The target was a bacterial NIPSNAP family protein, or possibly one domain of it, with the sequence: MLKWKVAAILGVAFGLAGTMWGYAQQRQAPRFYELRTYTASPDRMDKLLARFRNHTTKLFEKHGMTNIGYWTAANGENADRTLIYIMAYPSREAREASWKAFGADPVWQKVAADSQADGVRLAEKVESRYMVPTDFSPMK

The starting design was an 80-residue minibinder with the sequence: RTILEAARDRLEKAQRAFEANRGDREAVEAAMKEVKALEGVLEDAEWDGFAEDDPALARSLKRSMAQFHRDVERELERLR

The site on the target comprised a helical stretch from Trp99 to Gln116, a loop from Ala117 to Ala123 and a strand from Glu124 to Val126, together with Arg36, Tyr38 and Arg51. The binder's first helix met the helical stretch, while its second ran along the loop to the strand. All structures and binding outcomes described here were computational estimates, and none was measured. Each candidate was made from, and compared with, the best design so far, termed the baseline.

## Candidate 1: K33H

With K33H, the predicted affinity stayed about where it was. Lys33, in the binder's second helix, had rested against target Asp118, whereas histidine only grazed target Ala117. Small rearrangements elsewhere, including a salt bridge from binder Arg10 to target Asp114, brought no net benefit, and the substitution was not kept.

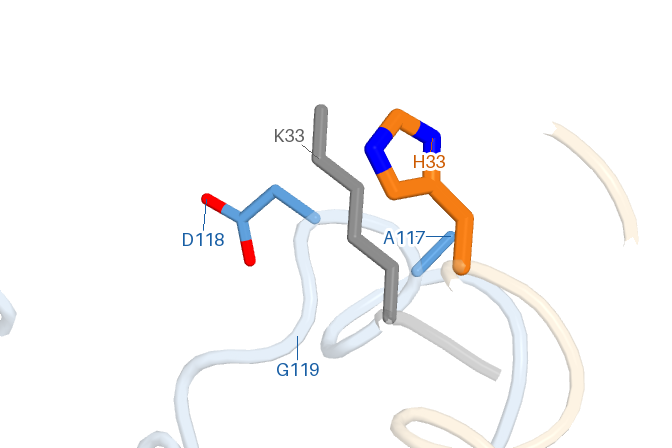
K33H beside target Ala117, Asp118 and Gly119, with the old side chain in gray, the new one in orange and target residues in blue. The close-ups each come from a single predicted structure, whose polar contacts are dashed; the description keeps to bonds found in a majority of the models.

## Candidate 2: K33M/D53P

The binder bearing K33M/D53P was predicted to bind far worse than the baseline and could not be placed reliably on the target. Binder Asp53, in a loop, had scarcely reached target Lys100, so proline may have acted by restricting the backbone. Its effect could not be separated from that of Met33, and both were discarded.

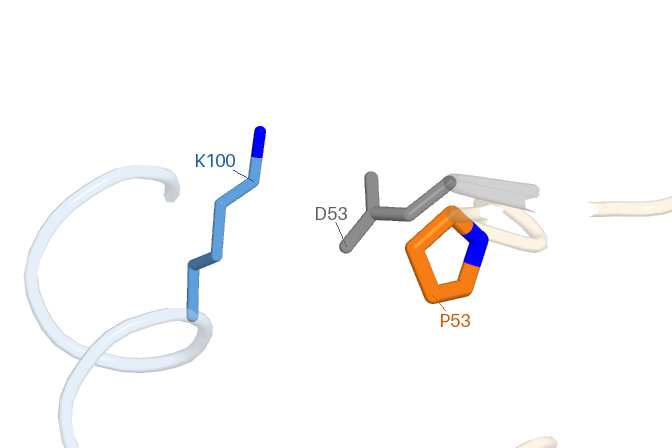
D53P near target Lys100, with the variant laid onto the earlier design's pose.

## Candidate 3: A6W/W47Q

When the binder took on A6W/W47Q, its modelled engagement with the target was enhanced. In the first helix, Ala6 had hardly touched target Gln109, but tryptophan lay across target Gln109, Lys110 and Ala113. In the second, Trp47 had covered target Ala123 to Val126, whereas glutamine hydrogen-bonded to target Arg121 and the backbone of Glu124 and Val126. Binder Asp44 also gained a salt bridge to target Arg121. Either the added aromatic surface or the polar pairing with the strand could have been responsible, and both substitutions entered the baseline.

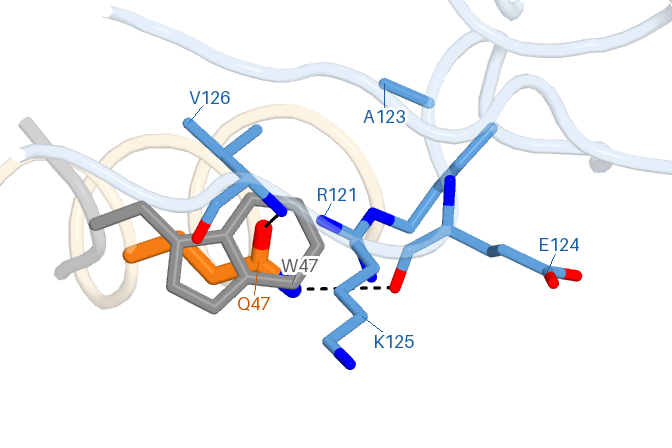
W47Q beside target Arg121 and Ala123 to Val126.

## Candidate 4: D48Y

Introducing D48Y greatly decreased the predicted affinity. Asp48, in the binder's second helix, had formed a salt bridge with target Arg36, and the tyrosine variant gave no dependable model of the complex. The ring may have been too bulky for this position, and aspartate was retained.

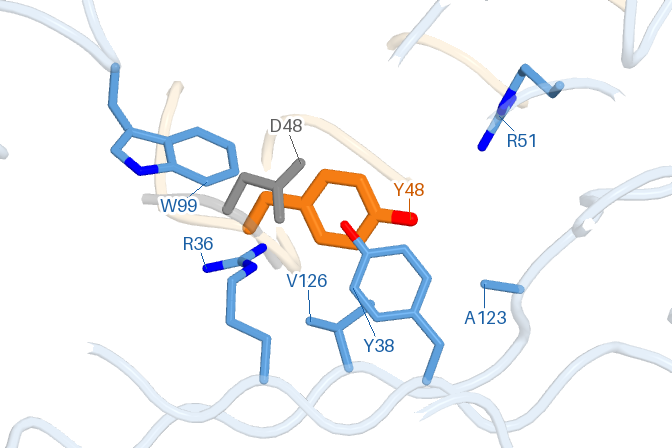
D48Y among target Arg36, Tyr38, Arg51, Trp99 and Val126.

## Candidate 5: W6V

The W6V variant was compared with the baseline, and its computed binding was judged far worse. No convincing bound arrangement emerged. A short, branched valine presumably could not cover target Gln109, Lys110 and Ala113 as the indole had. This single substitution showed the value of binder Trp6, which stayed.

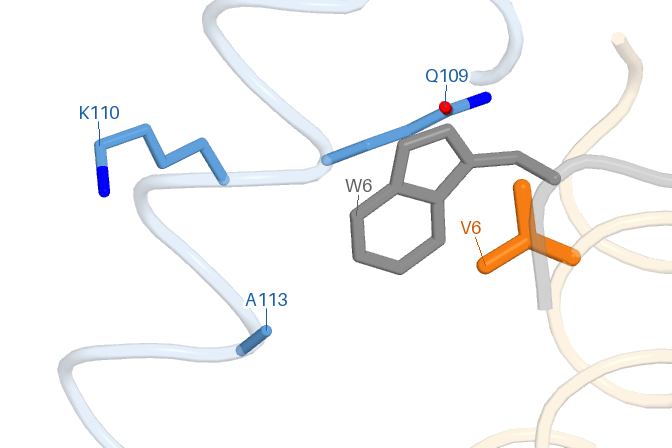
W6V against target Gln109, Lys110 and Ala113.

## Candidate 6: Q47A

The Q47A candidate underperformed the baseline in predicted binding. Alanine touched target Val126 but could not reproduce the hydrogen bonds to target Arg121 and the strand backbone, and binder Trp6 lost contact with target Lys110. The glutamine amide therefore appeared useful and was kept.

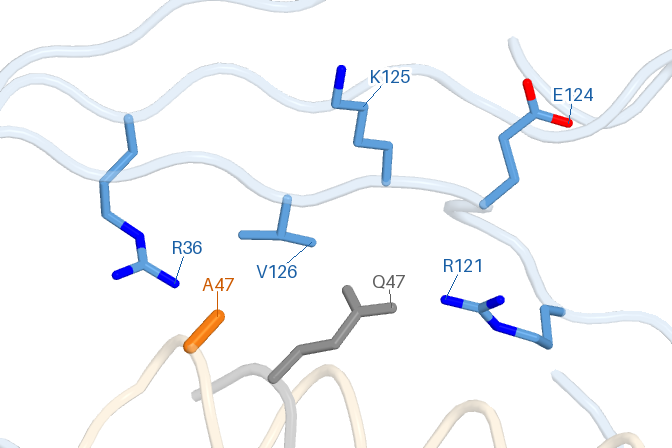
Q47A near target Arg36, Arg121 and Glu124 to Val126.

## Candidate 7: G40W

With G40W, the predicted affinity fell. Gly40, in the binder's second helix, had only brushed target Gln116 and Arg121, while tryptophan pressed against both and against target Gly119 and Val120. Although some packing was also gained elsewhere, hydrogen bonds from binder Arg1 to target Gln109 and from binder Asp44 to target Gln116 disappeared. The large ring may have shifted the binder, and it was not adopted.

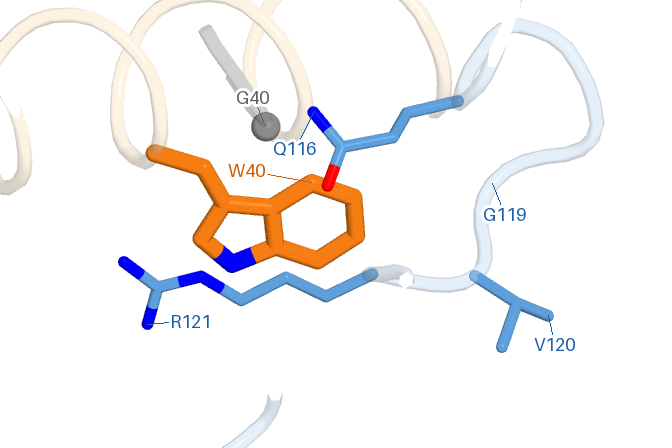
G40W beside target Gln116, Gly119, Val120 and Arg121.

## Candidate 8: G40A

The binder bearing G40A was predicted to hold the target better than the baseline. The new methyl group settled against target Gln116, although binder Trp6 lost target Lys110 and binder Gln47 lost its bond to target Glu124. Alanine plausibly filled a small gap without the crowding of tryptophan, and it also favors a helix more than glycine does. It was carried forward.

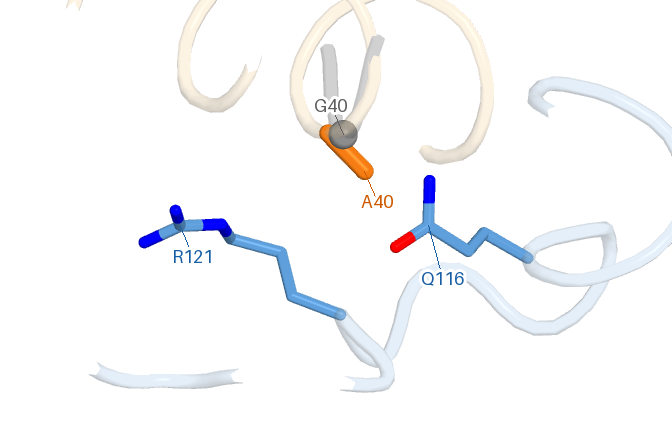
G40A beside target Gln116 and Arg121.

## Candidate 9: V41A/E43D

When the binder took on V41A/E43D, its modelled engagement was severely impaired, leaving no trustworthy complex. In the second helix, Val41 had sat on target Ala112 and Ala113, and Glu43 had formed a salt bridge with target Arg121. Shortening may have put either interaction out of reach, and neither substitution was kept.

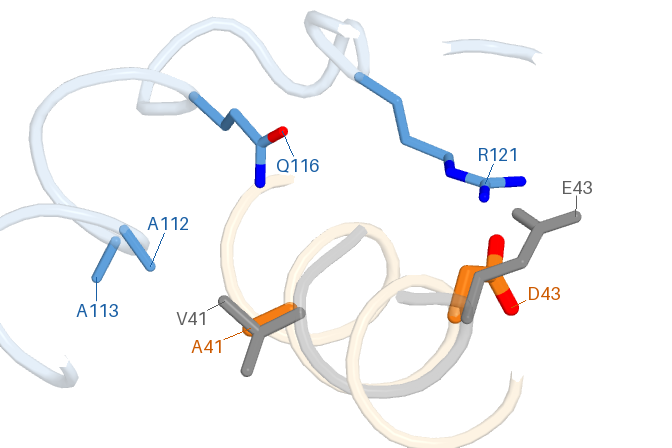
V41A/E43D near target Ala112, Ala113, Gln116 and Arg121.

## Candidate 10: V41W

Introducing V41W sharply decreased the computed affinity, and the binder's position became uncertain. Valine had fitted against the small side chains of target Ala112 and Ala113, where the closely apposed helices probably left no room for an indole. The baseline was unchanged.

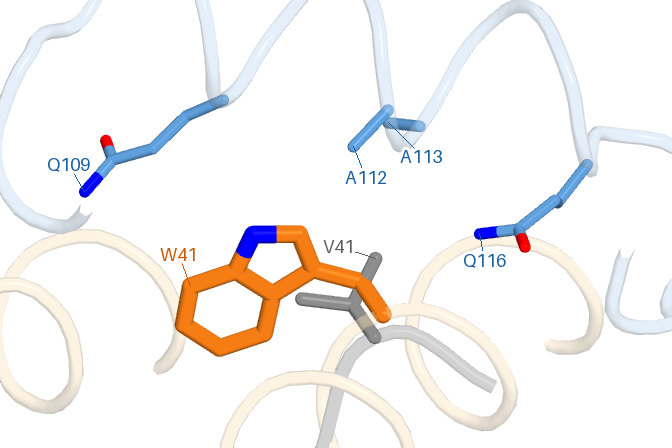
V41W against target Gln109, Ala112, Ala113 and Gln116.

## Candidate 11: D48F

Set against the baseline, the D48F variant was judged far worse in predicted binding. Phenylalanine exchanged the salt bridge to target Arg36 for nonpolar contact with target Val126. Together with the tyrosine result, this suggested that an aromatic ring was poorly suited to this partly polar site. Aspartate again remained.

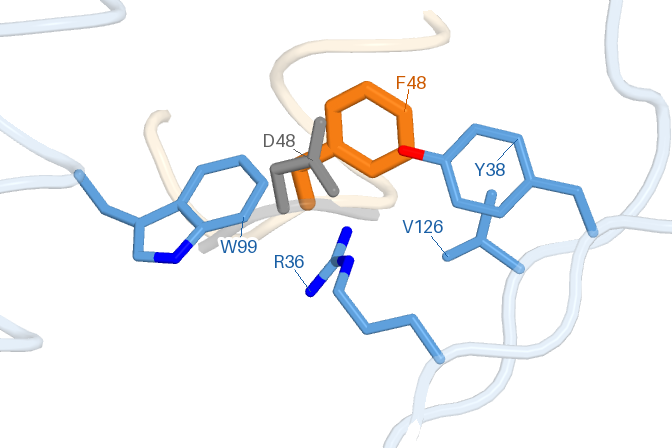
D48F among target Arg36, Tyr38, Trp99 and Val126.

## Candidate 12: R10Q

The R10Q candidate roughly matched the baseline in computed binding. Arg10, in the binder's first helix, had made only glancing contact with target Ala113, and glutamine found no consistent partner. The position seemed peripheral, and arginine was left in place.

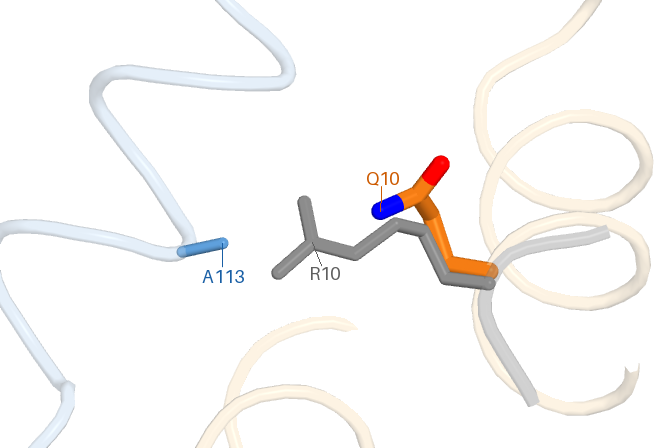
R10Q near target Ala113.

## Candidate 13: I3S/K36L

With I3S/K36L, the predicted affinity dropped. In the binder's first helix, Ile3 had leaned on target Gln109, whereas serine hydrogen-bonded to the backbone of target Gly103. In the second, Leu36 kept the lysine's contact with target Gly119 and added Asp118. Losing the isoleucine's packing or placing leucine beside an acid might each have been costly, and the pair was set aside.

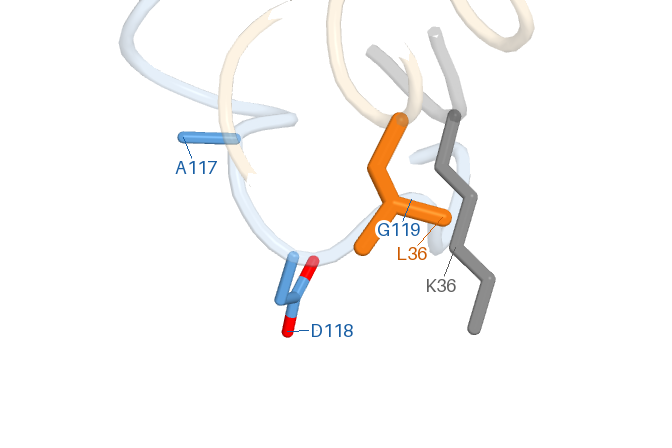
K36L beside target Ala117, Asp118 and Gly119.

## Candidate 14: W6E/A37Q

The binder bearing W6E/A37Q was expected to bind far worse than the baseline, and no reliable placement was found. Glutamate removed the ring that had covered target Gln109 and Ala113, a likely cause given W6V. However, binder Ala37 had lain just within reach of target Ala113, Gln116 and Ala117, so glutamine might also have crowded the interface. Neither was kept.

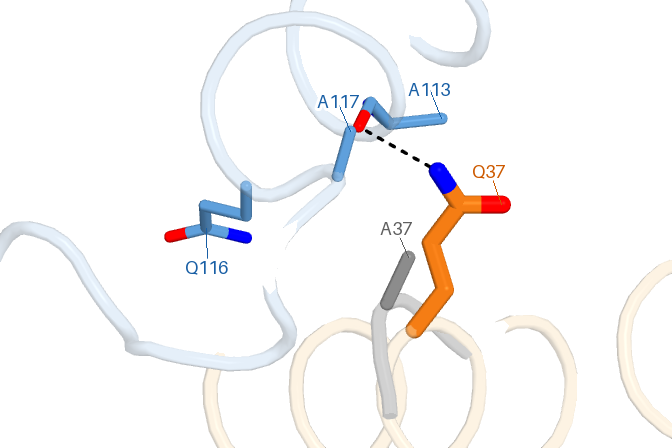
A37Q near target Ala113, Gln116 and Ala117.

## Candidate 15: D44E

Once the binder took on D44E, its predicted engagement was enhanced. Asp44, in the second helix, had hydrogen-bonded to target Gln116 and paired with target Arg121. Glutamate kept the former bond but made its salt bridge with target Arg51, apparently reached through the extra methylene. Binder Ala37, Ala40 and Asp48 gained packing contacts, while Gln47 gave up its bond to target Arg121. This candidate became the baseline.

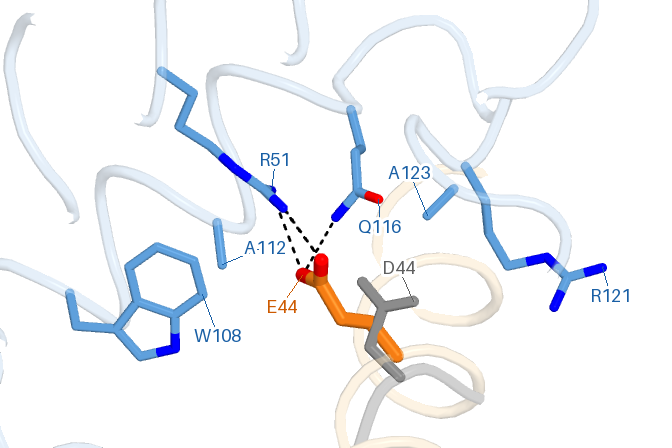
D44E among target Arg51, Trp108, Gln116, Arg121 and Ala123.

## Candidate 16: T2S

Introducing T2S left the computed affinity essentially unchanged. In the binder's N-terminal loop, threonine and serine alike only skimmed target Gly103, Ala104 and Gln109, so the methyl group probably contributed little. Threonine was retained.

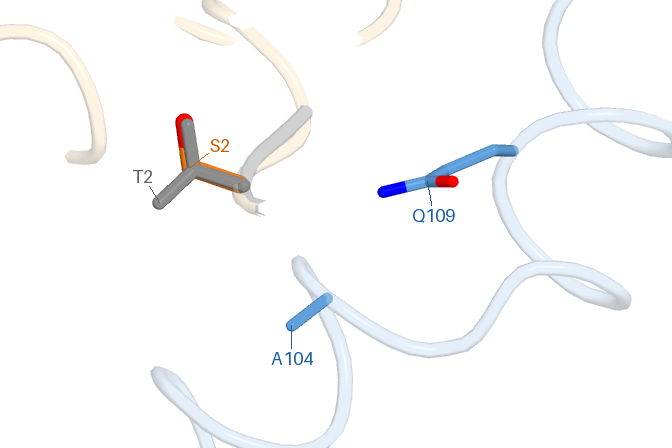
T2S near target Ala104 and Gln109.

## Candidate 17: D48Q/F50L

The D48Q/F50L variant was judged better than the baseline in predicted binding. Binder residue 48 lost its salt bridge, but now hydrogen-bonded to target Tyr38 and, through its own backbone, to target Arg36. In the following binder loop, Leu50 kept the phenylalanine's contacts with target Trp99 and Gly103 and added Phe102. Binder Ala40 moved its packing from target Gln116 to Gly119 and Val120. Neither substitution could be credited alone, but a charge at position 48 was evidently dispensable in this setting. Both were carried forward.

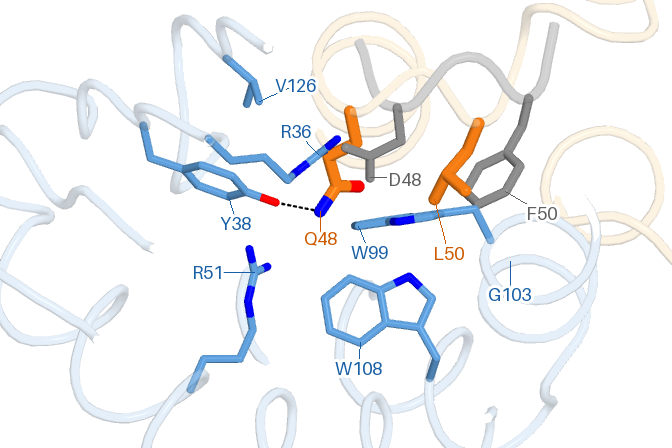
D48Q/F50L among target Arg36, Tyr38, Trp99 and Gly103.

## Candidate 18: E44N

The E44N candidate fell far short of the baseline in predicted binding and yielded no credible complex. Binder Glu44 had formed a salt bridge with target Arg51 and hydrogen bonds with target Gln116 and the Ala123 backbone. Being shorter and neutral, asparagine probably could not sustain this network, and glutamate stayed.

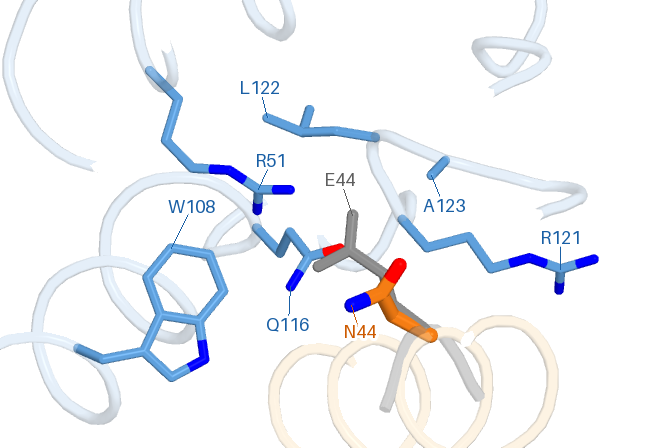
E44N near target Arg51, Gln116 and Ala123, with the variant laid onto the earlier design's pose.

## Candidate 19: E44K/Q47N

With E44K/Q47N, the predicted affinity fell steeply, and the bound arrangement was unresolved. Lysine would have brought a positive charge toward target Arg51. Asparagine may have been too short to replace binder Gln47, which had lain along the target strand and bonded to its backbone at Val126. The two effects were not separated, and the baseline stood.

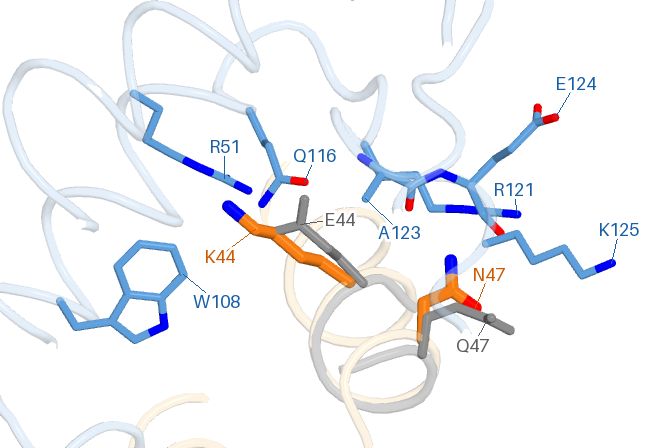
E44K/Q47N near target Arg51, Gln116, Glu124 and Lys125, with the variant laid onto the earlier design's pose.

## The resulting design

The best design overall was candidate 17, which carried A6W/G40A/D44E/W47Q/D48Q/F50L and was predicted to bind far better than the starting design, in a confidently modelled complex. Its sequence was: RTILEWARDRLEKAQRAFEANRGDREAVEAAMKEVKALEAVLEEAEQQGLAEDDPALARSLKRSMAQFHRDVERELERLR

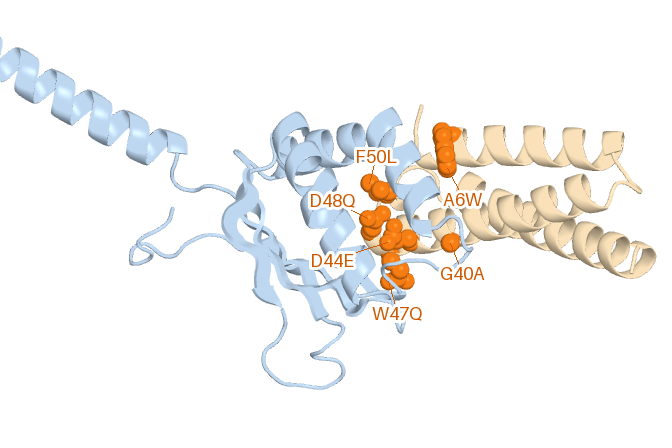
The final complex, with the target in pale blue, the binder in pale orange and side chains that differ from the start as orange spheres.

Along the target's helical stretch, the predictions favored a broad aromatic side chain at binder position 6, covering target Gln109 and Ala113, and compact nonpolar residues in the second helix, namely alanine at 40 and valine at 41. Toward the target's arginines and strands, they favored polar side chains of sufficient reach: glutamate at binder position 44 for target Arg51 and Gln116, and glutamine at 47 for the backbone of target Val126. The best design also placed binder Ile3 on target Gln109, Glu43 on target Arg121, Gln48 by target Arg36 and Tyr38, and Leu50 on target Trp99 and Phe102, although the evidence for these came only from paired substitutions.

The predictions were indifferent to the single substitutions at binder positions 2, 10 and 33. They disfavored aromatic bulk at 40, 41 and 48, a small side chain at 6 or 47, and loss of the acid at 44. Additional contact seemed to help chiefly where the side chain suited both the space and the polarity of the surface it faced.